# A nanobody against sporulation initiation phosphotransferase F

The target is bacterial sporulation initiation phosphotransferase F: MPRGEYIIKNKIRILAVEDEAISALLLNAYLAAQGYECGEAVATGEEAVERAARENPDVVFMDIQLAGKMDGIEAARLIKRNRENTQIVFVTAYSDEETMAGAMKIDPLAYILKPFNIEELKKVIDFMDGRCEN

The starting binder is a nanobody (VHH) of 118 residues: EVQLQESGGGLVQAGGSLRLSCAASGSLDNALKMGWYRQAPGKQREVVAVIFESGTTGYVDSVKGRFTISRDNAKNTVYLQMNSLKPEDTAVYYCNVRLASGGFYEEWGKGTLVTVSS

Structure prediction before any mutation:
């Protein structure tokens, strides 16, 4: 790749939380193509809470159904309780009324349904780009 | 800069209906979320209803089955249909939009008062 052609967007810290490996790889590939660095995705809500406390991510991409006992809504609640300014983007297959009632109390940045539309993800990227100023 | 203006508030008897409108001065095509919040006297502002980019809607338990959020992107307007109103619904209602473009985070309306008398 040509040196100096890209602006490194390392001011925004991102955590991906997804227990399905192909979904995690796809999300990471889209973020990397936009210049954002993600670490390895975590597969459980418990790991997500621990990682968020250590790394203080600015944005967490969170599936609601996760491995382990803790779902993504509870994980998001704990993450936001510890650091209110962390933004949650739900990326999930669930849209039922009870799930939505729980999720909206988190005040997520976005709620993206799987299989996700690239245009929805682009709007989240545009938001992140607006916050990534030199 | 997008500005939001609510309308449709007023005094209504319990059991009645109101439709709130939130007109945006610019395009809502970049909205990640649109919503209605309310603040009763002496209380914190609380979420009432949201609609996300996907079209998925959510409601706080106390208004489920009575309130419906909708949007008309051609008119840059968000609506809240409020039916079977109760005195507990008395509050100032605020429109909120989260925009993805231009670095804006959230835009809020000035609010519209809804008073429900018994």
């Amino acid at each position: 790749m040509p040196r100096g052609e890209y602006i490194i967007k390392n001011k925004i810290r991102i955590l991906a939380v997804e227990d399905e490996a192909i979904s995690a790889l796809l999300l990471n590939a889209y973020l990397a193509a936009q210049g954002y660095e993600c670490g390895e995705a975590v597969a459980t809500g418990e790991e997500a809470v621990e990682r968020a406390a250590r790394e203080n991510p600015d944005v967490v991409f969170m599936d609601i159904q996760l491995a382990g006992k803790m779902d993504g809504i509870e994980a998001a609640r704990l993450i936001k309780r510890n650091r209110e300014n962390t933004q949650i983007v739900f990326v999930t297959a669930y849209s039922d009324e009870e799930t939505m009632a729980g999720a909206m109390k988190i005040d997520p940045l976005a709620y993206i349904l799987k299989p996700f539309n690239i245009e929805e993800l682009k709007k989240v990227i545009d938001f992140m780009d607006g916050r990534c100023e030199n | 800069e997008v500005q939001l203006q609510e309308s449709g508030g007023g005094l209504v008897q319990a059991g009645g209906s109101l439709r709130l409108s939130c007109a945006a001065s610019g395009s809502l095509d970049n909205a990640l979320k649109m919503g209605w919040y309310r603040q009763a006297p002496g209380k914190q502002r609380e979420v009432v209803a949201v609609i996300f980019e996907s079209g998925t809607t959510g409601y706080v338990d106390s208004v489920k089955g009575r309130f419906t959020i909708s949007r008309d992107n051609a008119k840059n307007t968000v609506y809240l249909q409020m039916n079977s109103l109760k005195p507990e619904d008395t509050a100032v209602y605020y429109c909120n939009v989260r925009l993805a473009s231009g670095g804006f985070y959230e835009e809020w309306g000035k609010g519209t008062l809804v008073t429900v008398s018994s």

The site on the target includes a helix carrying Met100 and Met104, a loop with Asp107 and Pro108, a strand from Leu109 to Tyr111, and a helical stretch with Glu120, Lys123 and Phe127. The nanobody meets it mainly through its three binding loops, CDR1, CDR2 and CDR3. Numbering runs sequentially along each chain and follows no antibody scheme.

None of these binders has been made or tested; every structure and binding effect is a prediction. Each round mutates the running best, initially the starting nanobody, and is compared with it.

## CDR2 and the target's helices

Round 1 combines G58E and Y59Q, and predicted affinity falls sharply. The binder's Gly58 and Tyr59 originally brush the target helix around Met100, Ala101 and Met104, but the variant cannot be placed with confidence. Polar side chains may suit this greasy surface poorly, or glutamate may simply be too large. The pair does not tell us which mutation is responsible.

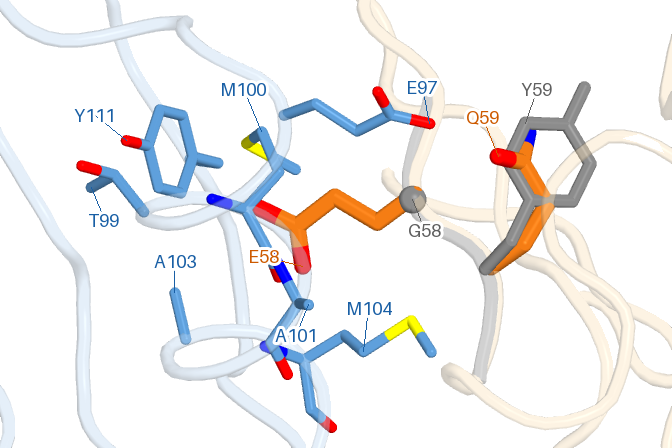
G58E and Y59Q, laid onto the earlier pose near target Met100, Ala101 and Met104, with old side chains gray, new ones orange and target residues blue. Throughout, dashed lines are the polar contacts of just the one model drawn; a bond that most other predictions lack is treated as absent in the text.

In round 2, E53K reduces predicted binding. The binder's Glu53 forms a salt bridge with target Lys123 while lying close to the like-charged Glu120. With lysine, the model finds no reliable pose. Reversing the charge could relieve one repulsion but would create another, and the bridge to Lys123 seems to matter more.

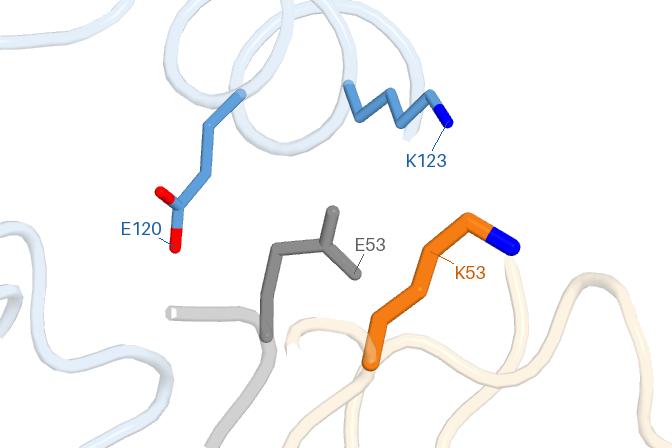
E53K beside target Glu120 and Lys123.

## CDR3 and CDR1 around target Phe127

Round 3 tries Y105L, which scores below the running best. The binder's Tyr105 rests against target Phe127, whereas leucine makes no lasting contact. Framework Val47 gains a contact with target Met104, but the likely cost of leaving Phe127 is not repaid.

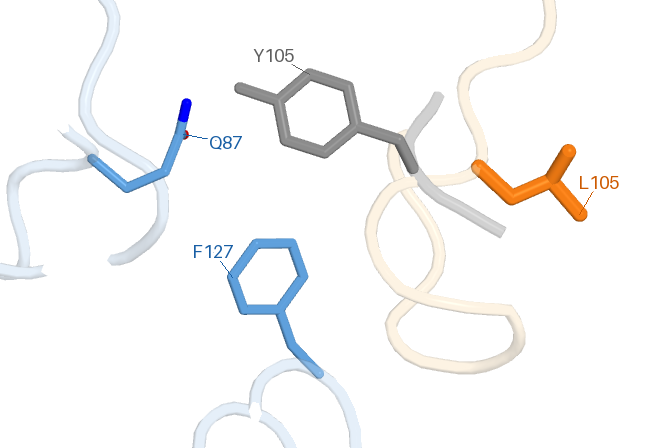
Y105L with target Gln87 and Phe127.

With L99V in round 4, predicted binding is essentially unchanged. The binder's Leu99 only grazes target Phe127, and the shorter valine has no consistent contact. So marginal a touch apparently contributes little. The starting design remains the running best.

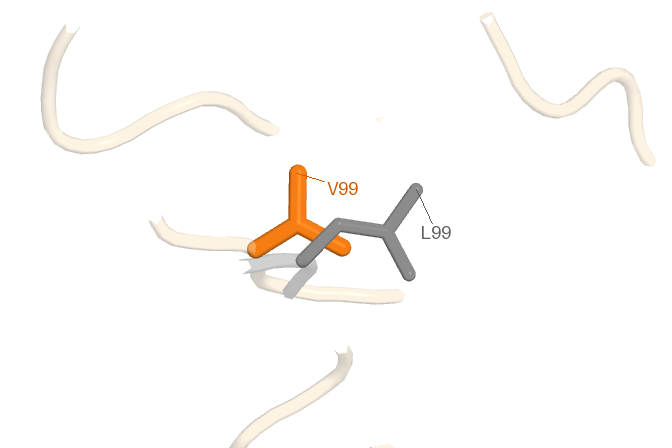
L99V, with the old binder laid onto the new pose and no target residue near enough to draw.

Round 5 pairs L32I with F104Y, and predicted affinity rises. In CDR1, Ile32 keeps leucine's contacts with target Leu109, Lys123 and Phe127 but loses Val124. In CDR3, Tyr104 settles against target Phe127 and Gly130, where phenylalanine only skimmed Phe127. Elsewhere, the binder's Val47 and Val60 gain contact with target Met104, and its Arg98 hydrogen-bonds to target Gln87. The interface may fit better as a whole, though neither mutation can take the credit alone. Both are carried forward.

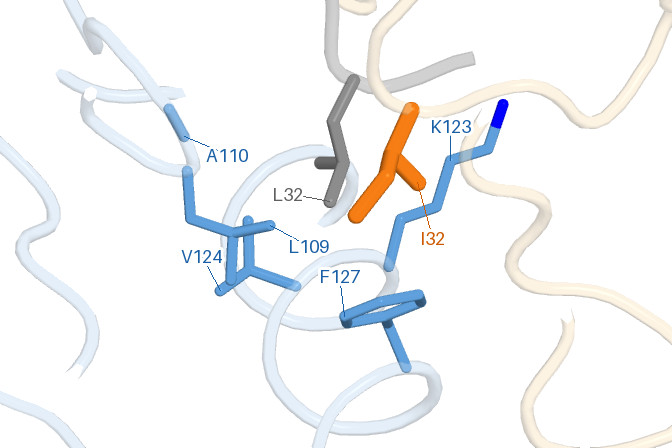
L32I among target Leu109, Ala110, Lys123, Val124 and Phe127.

## The target's Asp107 loop and neighboring surface

Round 6 introduces K33W, and the nanobody becomes much less likely to bind, by the model. The binder's Lys33 forms a salt bridge with target Asp107, donates a hydrogen bond to the backbone of Pro108 and lies against Leu109. The tryptophan variant has no dependable pose. A bulky, neutral ring is probably a poor substitute for a flexible chain with a charged tip.

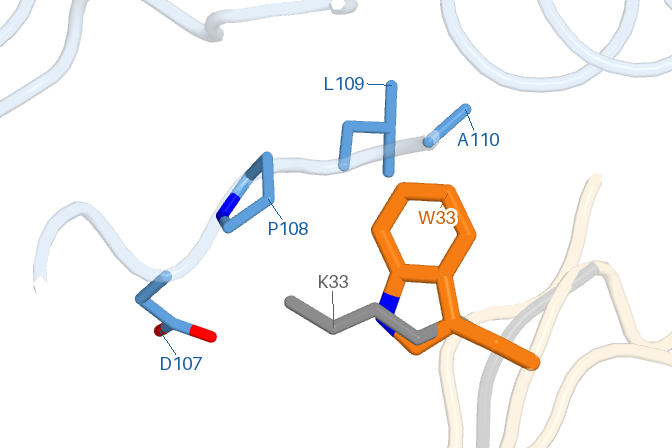
K33W, laid onto the earlier pose, near target Asp107, Pro108, Leu109 and Ala110.

T56S, in round 7, scores far below the running best. The binder's Thr56 lightly touches target Met100, and serine lightly touches Met100 and Leu113, which hardly explains the drop. Farther away, binder Phe52 gains target Met100, but Lys33 loses its packing with target Leu109, Val47 with Asp107, and Val60 with Met104. Threonine's methyl group may help hold CDR2 in a shape that seats the rest of the binder.

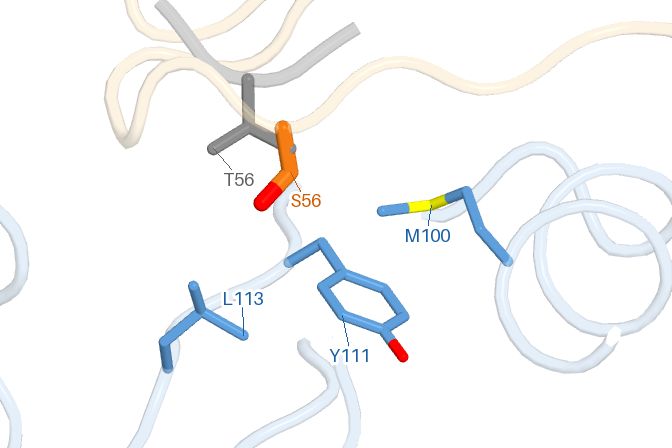
T56S with target Met100, Tyr111 and Leu113.

In round 8, G58I and Y59L together greatly reduce predicted binding. The binder's light contacts along the target's Met100 to Met104 helix give way to an uncertain pose. Hydrophobic replacements fail here as the polar ones did, so polarity alone is an unlikely explanation. Both pairs remove the glycine and the tyrosine.

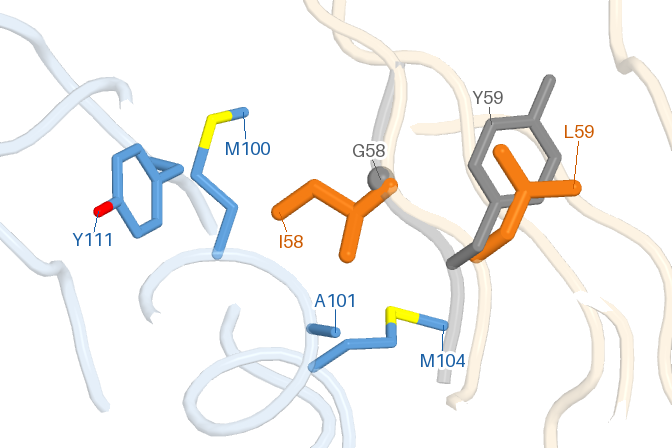
G58I and Y59L near target Met100, Ala101, Met104 and Tyr111.

Round 9 makes F52V, and predicted affinity drops steeply. The binder's Phe52 spans target Met104, Pro108, Ala110 and Tyr111; with valine, the model cannot settle on a placement. Valine is hydrophobic too, but presumably too small to cover a patch running from helix to strand.

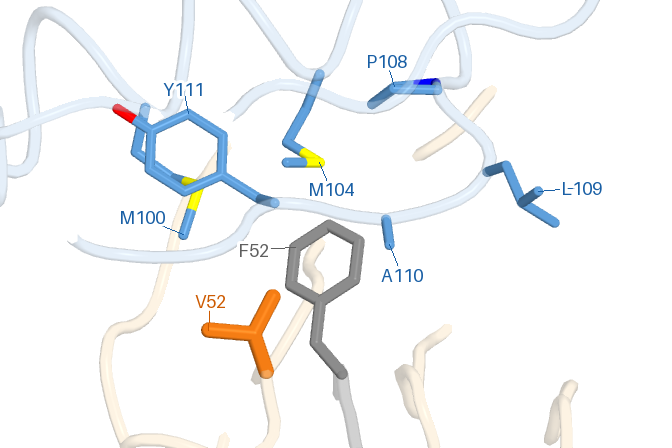
F52V against target Met104, Pro108, Ala110, Tyr111 and their neighbors.

## CDR3 and CDR1 across target Leu109 and Phe127

Round 10 tests R98K, and predicted binding is improved. The binder's Arg98 began in a salt bridge with target Asp107, but in the running best it hydrogen-bonds to Gln87 and lies against Phe127. Lysine gives up the hydrogen bond, keeps Phe127 and adds Leu109. Its slimmer chain may fit these hydrophobic residues better while retaining the positive charge. This variant becomes the running best.

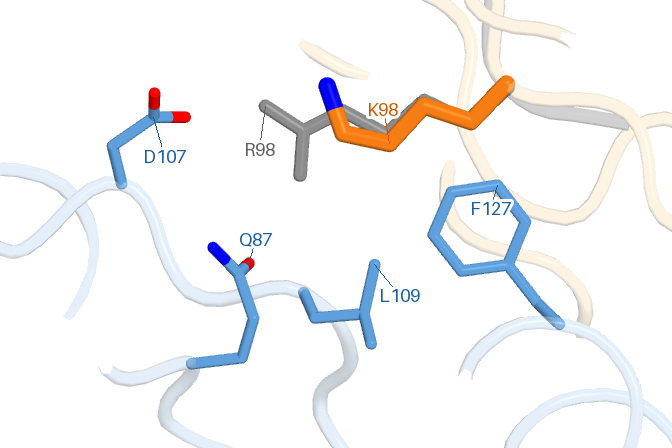
R98K with target Gln87, Asp107, Leu109 and Phe127.

L99I scores about level with the running best in round 11. Like leucine, the binder's isoleucine makes only glancing contact with target Phe127. As with valine earlier, the exact shape of this aliphatic side chain seems unimportant, and Leu99 stays.

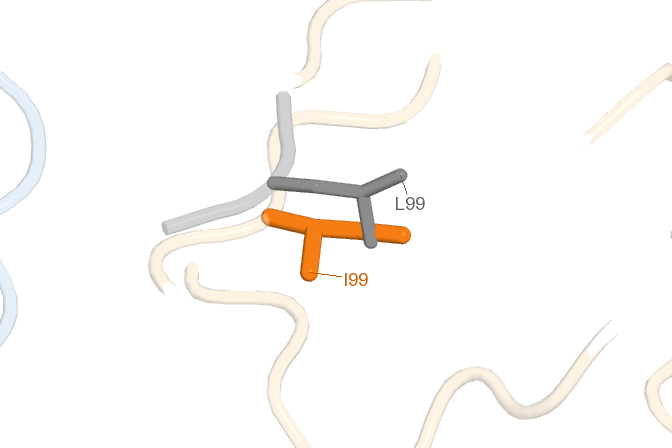
L99I, with no target residue close enough to show.

Round 12 combines K33A and A100F, and predicted affinity falls a long way. The binder's Phe100 lies against target Phe127 and Gly130, where alanine only brushed Phe127. Its Ala33, however, loses the salt bridge to target Asp107 and the hydrogen bond to Pro108, and scarcely reaches Leu109. Binder Val47, Phe52 and Val60 also lose contacts. Losing the lysine is a plausible cause, consistent with K33W, but the new phenylalanine could also be displacing the binder.

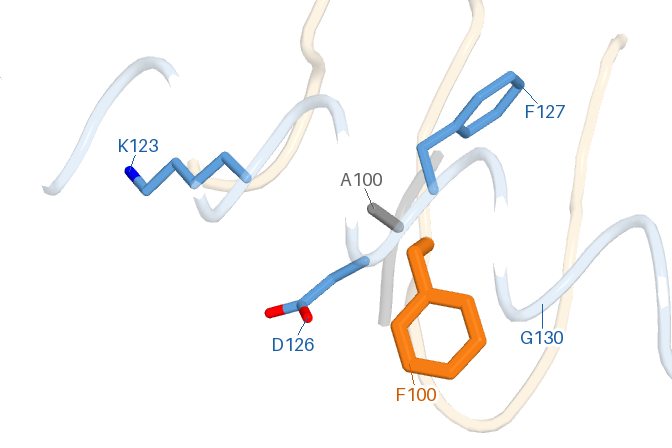
A100F near target Lys123, Asp126, Phe127 and Gly130.

In round 13, Y105M leaves predicted binding about where it was, and is not kept. The binder's Tyr105 now only skims target Phe127, as does methionine. Y105L was costly when this tyrosine made fuller contact. The position may matter less now that binder Lys98 and Tyr104 cover Phe127, or methionine may simply suit it better than leucine.

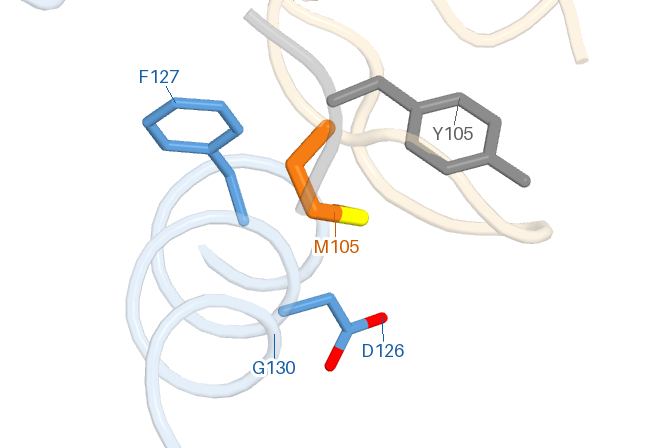
Y105M with target Asp126, Phe127 and Gly130.

## CDR2 along target Met104

Round 14 takes Y59L alone, with no real change in predicted affinity. Tyrosine and leucine at this binder position both graze target Ala101 and Met104, so the aromatic ring appears dispensable. The running best keeps Tyr59.

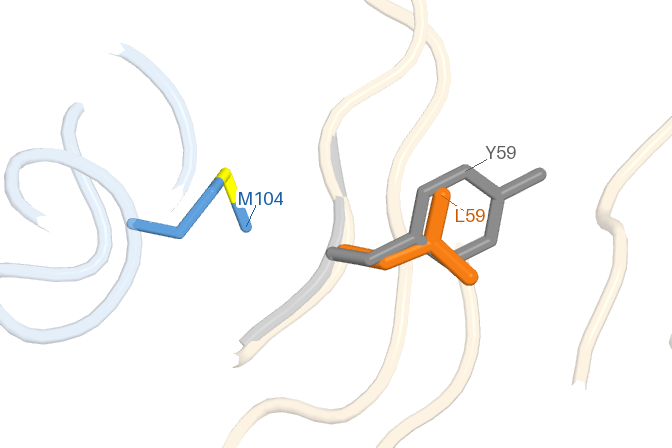
Y59L beside target Met104.

Round 15 takes G58I alone, and the variant is far less likely to bind, by the model. The binder's isoleucine presses against target Met100, Met104 and Tyr111, a fuller contact than glycine's. Yet binder Phe52 loses target Met104 and Pro108, and binder Val60 loses Met104. The side chain probably acts as a wedge, or disturbs a backbone shape that glycine permits. Together with round 14, this points to G58I as the main problem in round 8, and the same reasoning could apply to G58E.

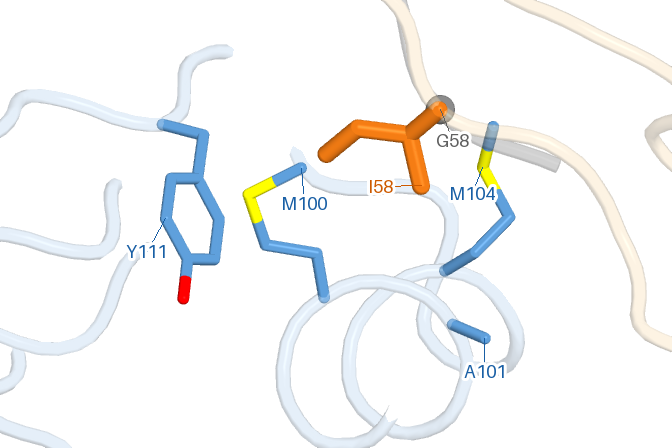
G58I against target Met100, Ala101, Met104 and Tyr111.

## CDR3 beside target Gly130

Round 16 combines L99I and Y104F, and predicted binding is effectively unchanged. The binder's Ile99 again just brushes target Phe127. Its Phe104 keeps tyrosine's contacts with Phe127 and Gly130 and adds Arg131. Since L99I alone made little difference, the tyrosine hydroxyl seems unnecessary here. This hints that L32I mattered in round 5, although it was never tried alone. Neither mutation is kept.

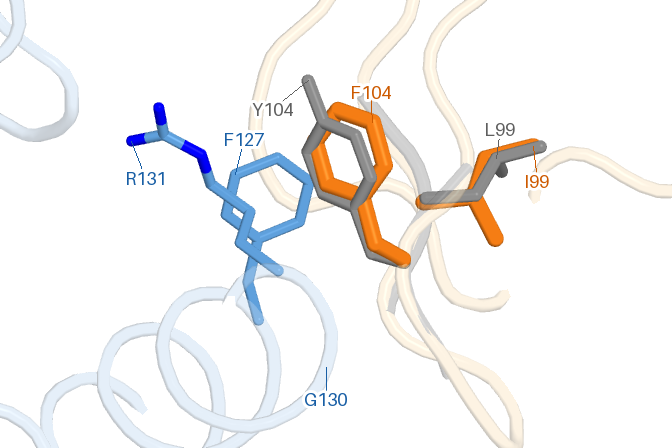
Y104F and L99I, with target Phe127, Gly130 and Arg131.

## What the target wants from a binder

The best design overall comes from round 10 and carries L32I, F104Y and R98K: EVQLQESGGGLVQAGGSLRLSCAASGSLDNAIKMGWYRQAPGKQREVVAVIFESGTTGYVDSVKGRFTISRDNAKNTVYLQMNSLKPEDTAVYYCNVKLASGGYYEEWGKGTLVTVSS

Its predicted binding is greatly improved over the start, though the modelled interface is only moderately confident.

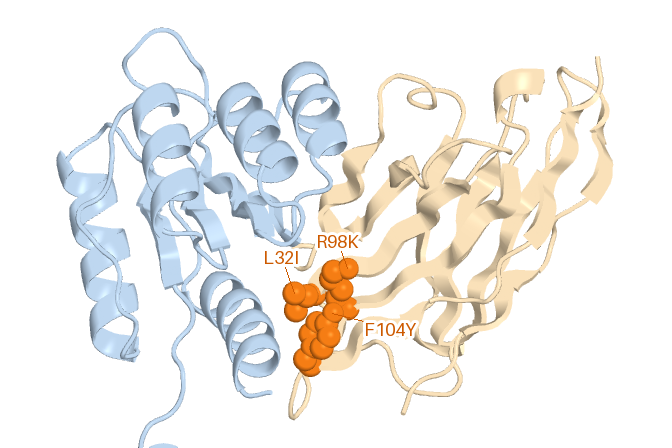
The final complex, with the target pale blue, the binder pale orange and the side chains that differ from the start as orange spheres.

The predictions favor broad hydrophobic contact supported by well-placed charges. On the binder, a large aromatic residue at 52 covers target Met104 and Pro108 through Tyr111, while Val47, Val50 and Val60 gather around Met104. Binder Ile32 and Lys98 span target Leu109 and Phe127, and either tyrosine or phenylalanine at 104 covers Phe127 and Gly130. Lysine is favored at binder position 33, facing target Asp107 alongside the hydrogen bond from framework Tyr37, and glutamate at 53, facing target Lys123.

The predictions also favor keeping the binder's Gly58 and Thr56, despite their slight direct contacts. Positions 59 and 99 tolerate the aliphatic swaps tried, and 105 accepts methionine in the improved design, although leucine was costly at the start. The changes to avoid are shrinking Phe52, removing Lys33, reversing the charge at 53, trimming Thr56 and adding bulk at 58, where new contact comes at the expense of contacts already in place.